Student: The target is pyrroloquinoline quinone biosynthesis protein D from Cystobacterineae: MSTRGDDVMDAVPRLHPEAGVQRVGDRLLAVGPDDTLHTFEDEGGAVSEVAERILELVDGCRTVGDIVAVLCEEFEVEPARCRGDTVSFVRLLVDKKVLVLGP

The starting design is an 86-residue minibinder: SNNLKFFYYIGGSERHQRRFEKVVEVLYEYGVKIEEKARKEGKSYREVFLEYREELRKELLKIEIMKSTVEIILEEFLKVLERRPQ

Folding the sequences together gives this model.
Amino acid sequence: MSTRGDDVMDAVPRLHPEAGVQRVGDRLLAVGPDDTLHTFEDEGGAVSEVAERILELVDGCRTVGDIVAVLCEEFEVEPARCRGDTVSFVRLLVDKKVLVLGP
Amino acid sequence: SNNLKFFYYIGGSERHQRRFEKVVEVLYEYGVKIEEKARKEGKSYREVFLEYREELRKELLKIEIMKSTVEIILEEFLKVLERRPQ
Repeated sequence: MSTRGDDVMDAVPRLHPEAGVQRVGDRLLAVGPDDTLHTFEDEGGAVSEVAERILELVDGCRTVGDIVAVLCEEFEVEPARCRGDTVSFVRLLVDKKVLVLGP
Repeated sequence: SNNLKFFYYIGGSERHQRRFEKVVEVLYEYGVKIEEKARKEGKSYREVFLEYREELRKELLKIEIMKSTVEIILEEFLKVLERRPQ
């Protein structure tokens, strides 16, 4: 069975209450609720401008769809790719307990 | 000096934010020290960083952050220092 990936567009992400996310040089670091460390970087070791912007747009009020809409206005990126990459990134962070999805 | 523009908190708990703000303060202090000594002694930023590395590690560990996080901070700080023109 496929996961509910299409429902993610309607979800409202927020940072887990005990998580922290920061930029450290070329890396994006997240610390989860049990102080576990996660790093996120592209192939060249540099943080994606899009990934960093996604995290800035997480405010507990915007849906993932709202975030995608903002990214499509701000970056020269194909909308379907923007949507897919954003959904994948959000799902990764939920899996690592950095984000929580709500109604 | 703009060597800390790549070290900032994006979001999360107040606890983690306070810890990271202290990290940035310590890195700023050592950035100034490293720049001054490199200029005065005609050394590379890497050479001077290595002279301060253990002292800097100890200062970062006082902030109650994980050792693995401290090592990443040290690696990235050196990379940022080395990008600066001399």

How does it sit on the target?

Tutor: Its first strand and the preceding loop form backbone hydrogen bonds with target V21, R23 and G25. Binder helix 1 lies over target E18 to G20, Q22, V24 and V31, while helix 3 covers target V24 to R27 and L29. All structures here are modelled, and every outcome is a prediction drawn from them rather than a measurement.

Student: With that as the parent sequence, what does E76N do? Binder E76 touches target V24, G25 and R27 and hydrogen bonds to the backbone of D26, close to its negative charge.

Tutor: The modelled interaction is about the same, so the parent stays. N76 keeps the hydrogen bond and the V24 contact. Relief from charge repulsion may offset the lost packing.

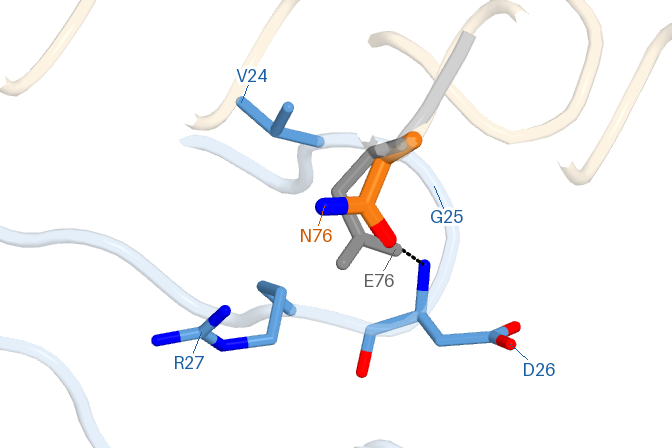
E76N beside target V24, G25, D26 and R27, with the old side chain gray, the new one orange and target residues blue. Throughout, dashed lines are the polar contacts of just the one model drawn; the description keeps to bonds found in a majority of the models.

Student: And R15Q? In helix 1, R15 forms salt bridges with target E18 and D35.

Tutor: Predicted stability hardly moves. Q15 has no lasting target contact, so those bridges probably add little, as is common where water competes for charges.

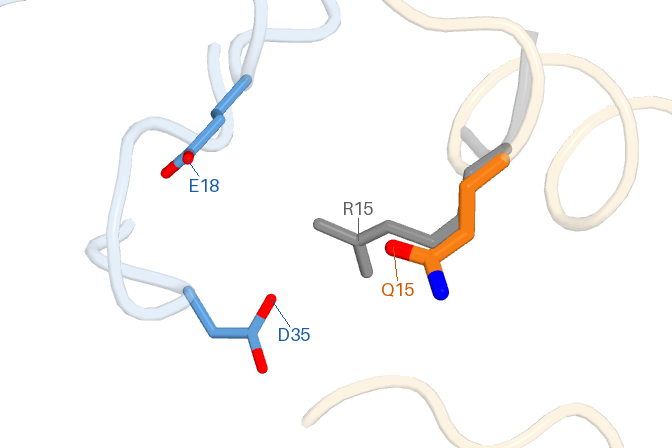
R15Q near target E18 and D35.

Student: Binder I72, in helix 3, rests against target R27 and L29. How does I72W fare?

Tutor: It is predicted to destabilize the complex and is dropped. W72 keeps R27 and reaches target T39, but loses L29. The bulky ring may fit less well against that leucine.

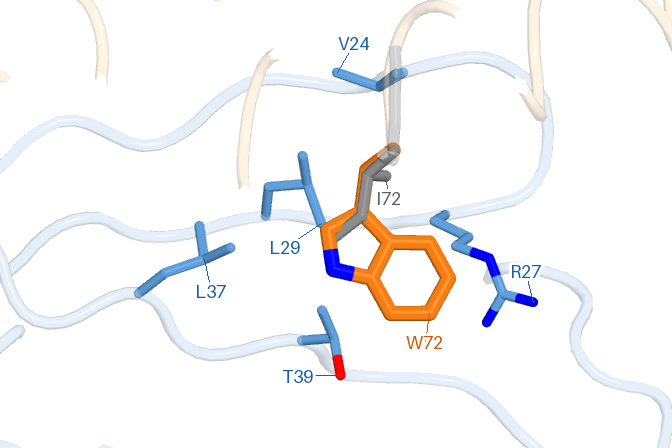
I72W among target R27, L29 and T39.

Student: What about Y9M in the strand, where Y9 lies against target G20 and V21?

Tutor: The modelled interaction is essentially unchanged. M9 touches target Q22 instead, binder M66 gains target L37, and binder R15 loses its bridge to target E18. These shifts may cancel out.

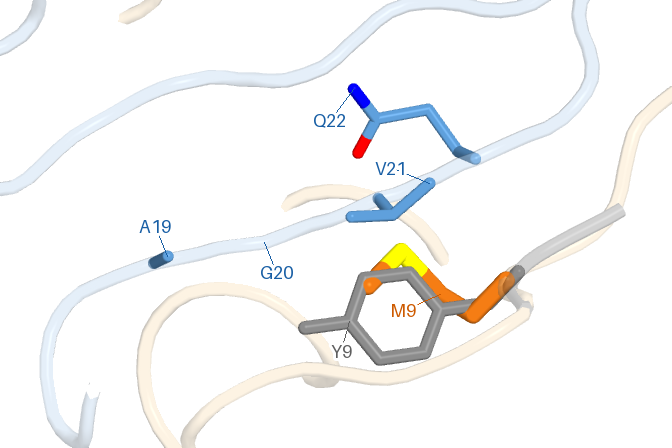
Y9M beside target G20, V21 and Q22.

Student: F20, in binder helix 1, sits against target Q22 and V24. What happens with F20L?

Tutor: The modelled interaction gets much weaker. The design has no reliable placement, so its contacts are unknown. Leucine may lack the broad, flat face needed to cover this strand.

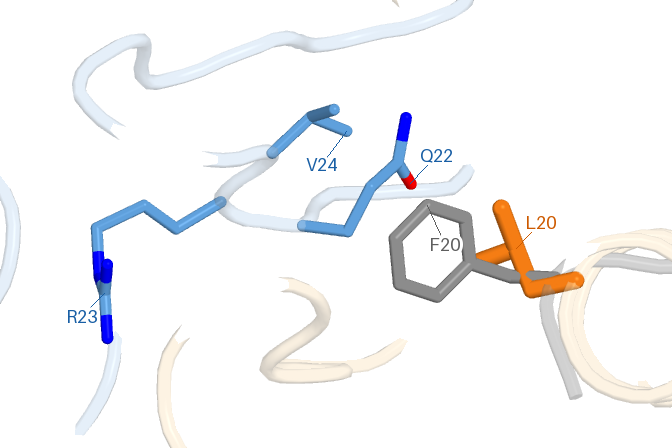
F20L with target Q22, R23 and V24.

Student: And F7Q? In the binder strand, F7 covers target V24 and G25.

Tutor: That change is predicted to destabilize the complex greatly, leaving no trustworthy pose. A flexible, polar glutamine is probably a poor substitute for a ring against valine.

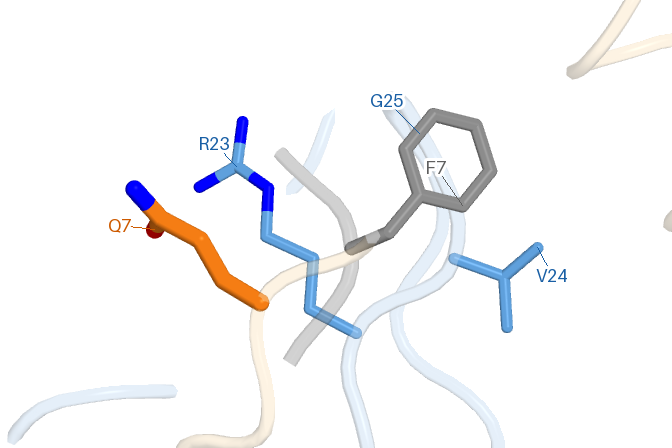
F7Q beside target V24 and G25.

Student: What of H16T/E76D? Binder H16 hydrogen bonds to the backbone of target E18 and touches A19, G20 and V31, while binder E76 meets the target loop around D26.

Tutor: Together they make the modelled interaction far weaker, and the binder's position becomes uncertain. The shorter side chains may fail to reach their partners, but neither change can be blamed alone.

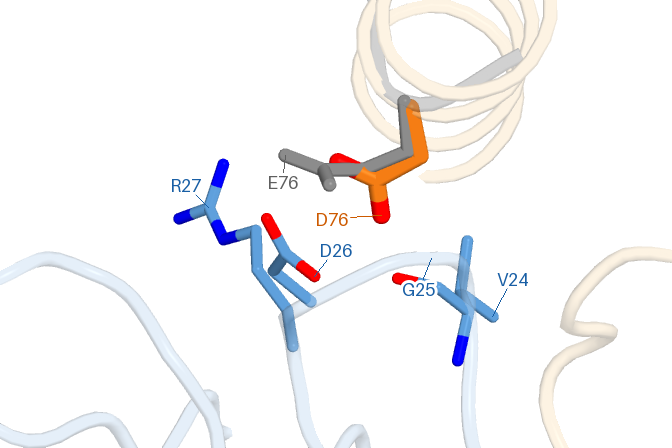
E76D near target V24 to R27, with the variant laid onto the earlier design's pose.

Student: How about F6E/Y8R? Binder F6 touches target R23 and G25, and binder Y8 lies against target R23 and E52, hydrogen bonding to the latter.

Tutor: The pair is predicted to stabilize the complex, and this design becomes the parent sequence. Both positions keep their backbone hydrogen bonds, E6 loses the ring's packing, and R8 forms salt bridges with target E52 and E56. A positive charge plausibly suits that acidic helix, though the two changes are not separated.

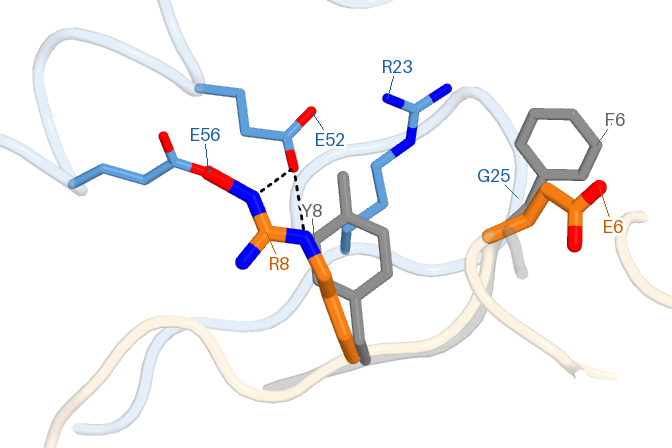
F6E/Y8R with target R23, G25, E52 and E56.

Student: In this parent, I10 touches target V21 and Q22 and pairs with the V21 backbone. What does I10Q do?

Tutor: Predicted stability stays level, and I10 is retained. Q10 keeps its backbone bond and packing with V21. Binder R8 loses both salt bridges, while binder R15 and H16 gain hydrogen bonds to the backbone of target P33 and G32, perhaps compensating.

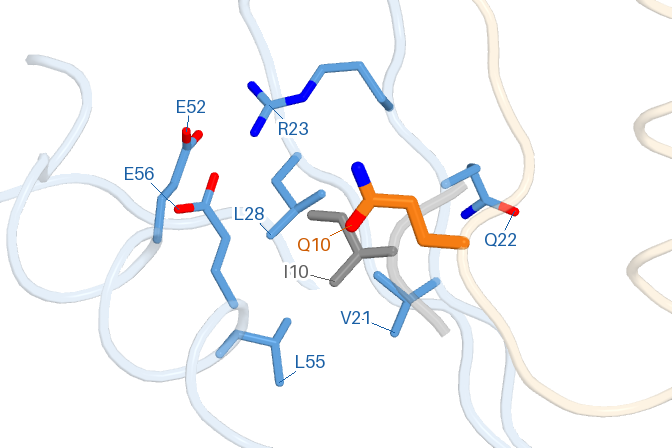
I10Q among target V21, Q22, E52 and E56.

Student: S68, in binder helix 3, only grazes target L37. What about S68E?

Tutor: The modelled interaction gets stronger, so S68E joins the parent sequence. E68 rests against L37, and binder E6 gains packing with target G25. Glutamate's longer carbon stem may supply surface for leucine that serine cannot.

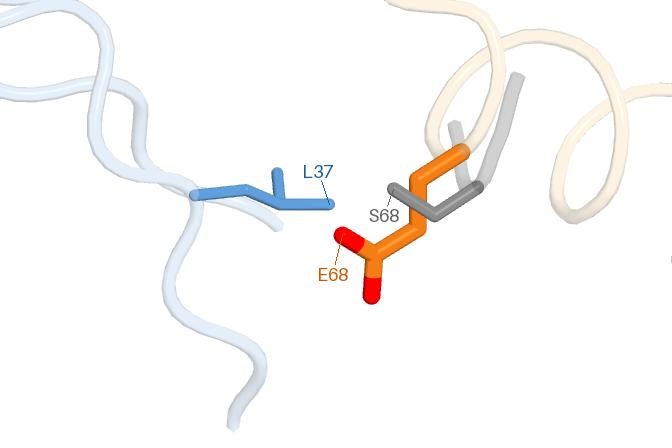
S68E beside target L37.

Student: Back at binder F7, over target V24 and G25, how does F7Y compare?

Tutor: It makes little predicted difference and is not kept. Y7 holds V24, although G25 and a few contacts elsewhere slip away. Set beside F7Q, this suggests that the aromatic ring is what matters.

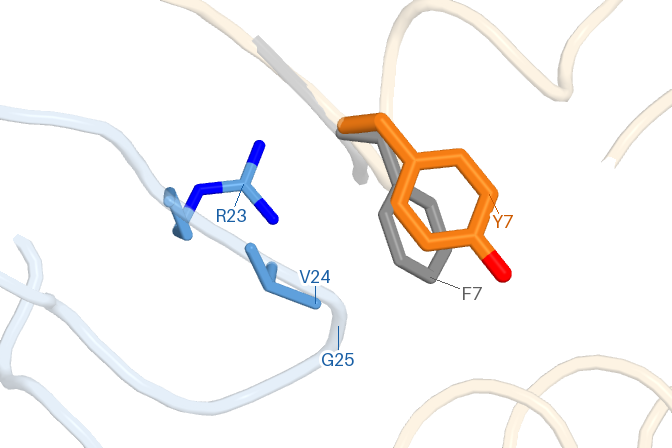
F7Y with target R23, V24 and G25.

Student: G12, at the end of the binder strand, brushes target L15, A19 and G20. And G12H?

Tutor: It is predicted to destabilize the complex severely. H12 meets target V58 and D59 instead, and binder G11 and S13 lose their backbone bonds to target V21 and A19. There is probably no room for histidine without disturbing the strand pairing.

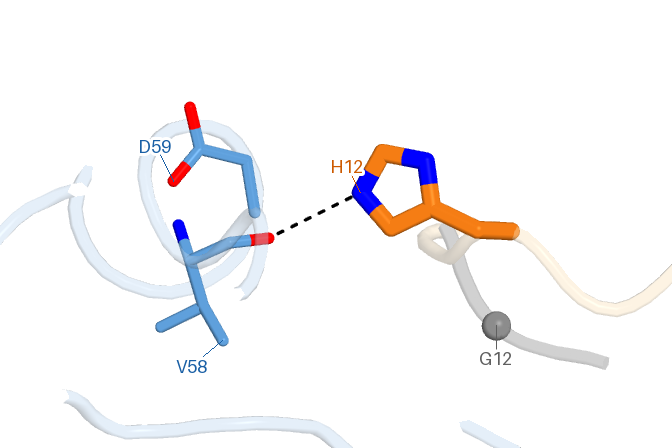
G12H near target V58 and D59, with the old binder laid onto the new pose.

Student: What does M66S do? From a binder loop, M66 touches target D35 and L37.

Tutor: The modelled interaction holds steady, and the parent stays. S66 makes no persistent target contact, so the methionine's packing seems dispensable in this design.

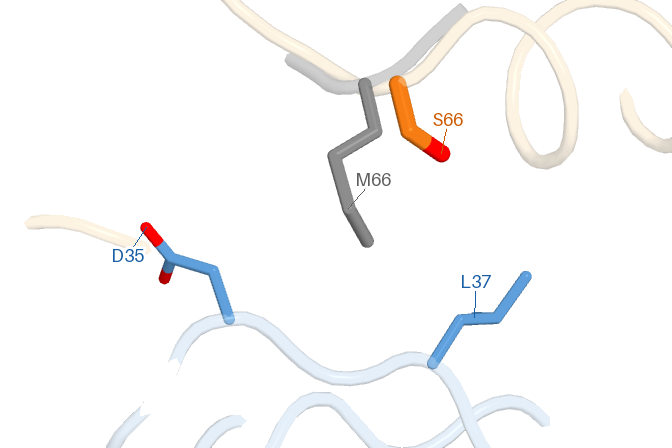
M66S beside target D35 and L37.

Student: And F20R, replacing the ring against target Q22 and V24?

Tutor: A large destabilization of the complex is predicted. R20 keeps Q22 but loses V24, and binder E6, F7 and Y9 each lose packing, though binder E76 gains a bridge to target R27. Like leucine, arginine apparently cannot replace the ring's coverage.

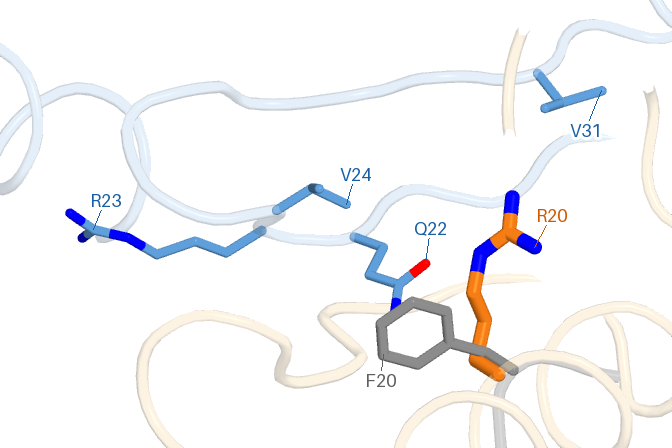
F20R among target Q22, V24 and V31.

Student: What about F20Y, at that same contact with target Q22 and V24?

Tutor: Predicted stability is much the same, so F20 remains. Y20 preserves both contacts and adds a hydrogen bond to the backbone of target R23. This supports a need for an aromatic ring, and the new bond may only repay the cost of taking the hydroxyl out of water.

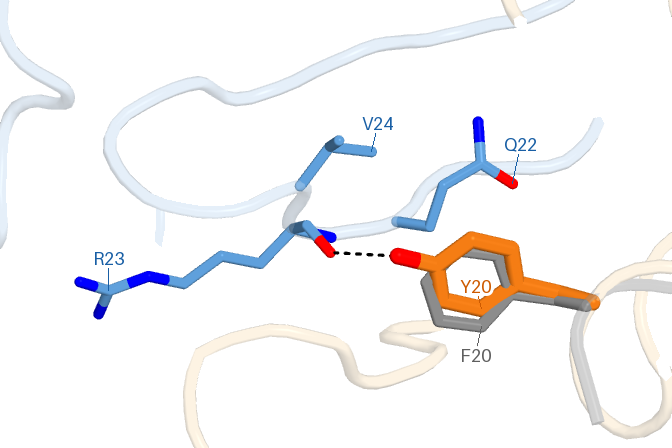
F20Y beside target Q22, R23 and V24.

Student: T69, in binder helix 3, scarcely reaches target L29 and L37. How does T69M do?

Tutor: It is predicted to stabilize the complex and enters the parent sequence. M69 contacts both leucines and target Q22, while binder M66 adds target T36. The long, flexible, nonpolar side chain probably fills space that threonine leaves open.

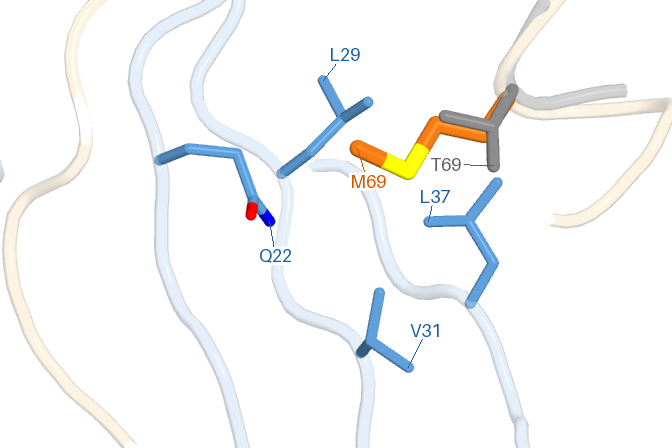
T69M among target Q22, L29 and L37.

Student: Binder E6 now touches target R23 and G25, with a backbone bond to G25. What does E6V do?

Tutor: The modelled interaction is neither clearly stronger nor weaker, so E6 stays. V6 makes the same contacts, suggesting that this position works largely through its backbone and needs no negative charge.

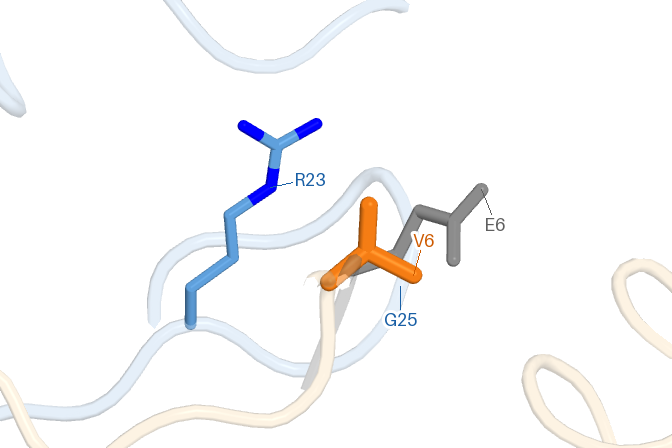
E6V beside target R23 and G25.

Student: Which design comes out best overall?

Tutor: The one carrying F6E/Y8R/S68E/T69M. Its interface is confidently predicted, and its modelled interaction is far stronger than the starting design's. Its sequence is: SNNLKEFRYIGGSERHQRRFEKVVEVLYEYGVKIEEKARKEGKSYREVFLEYREELRKELLKIEIMKEMVEIILEEFLKVLERRPQ

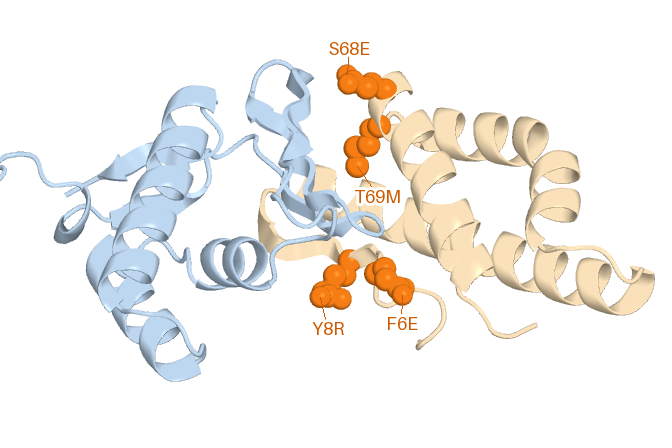
The whole complex, with the target pale blue, the binder pale orange and the side chains of F6E/Y8R/S68E/T69M as orange spheres.

Student: So what does this target want from a binder?

Tutor: The predictions favor a binder strand whose backbone pairs along target A19 to G25, with glycine at binder position 12. They favor aromatic rings at binder positions 7 and 20, around target V24, where phenylalanine and tyrosine perform similarly. In helix 3, they prefer side chains that reach and fit target L29 and L37: glutamate at 68, methionine at 69 and isoleucine at 72. Arginine at binder position 8, facing target E52, also looks useful, although its gain comes paired with F6E.

Binder positions 6, 9, 10, 15, 66 and 76 each tolerate the single change tried there. The predictions argue against removing either aromatic ring, crowding position 12, putting tryptophan at 72, or shortening binder H16 and E76 together.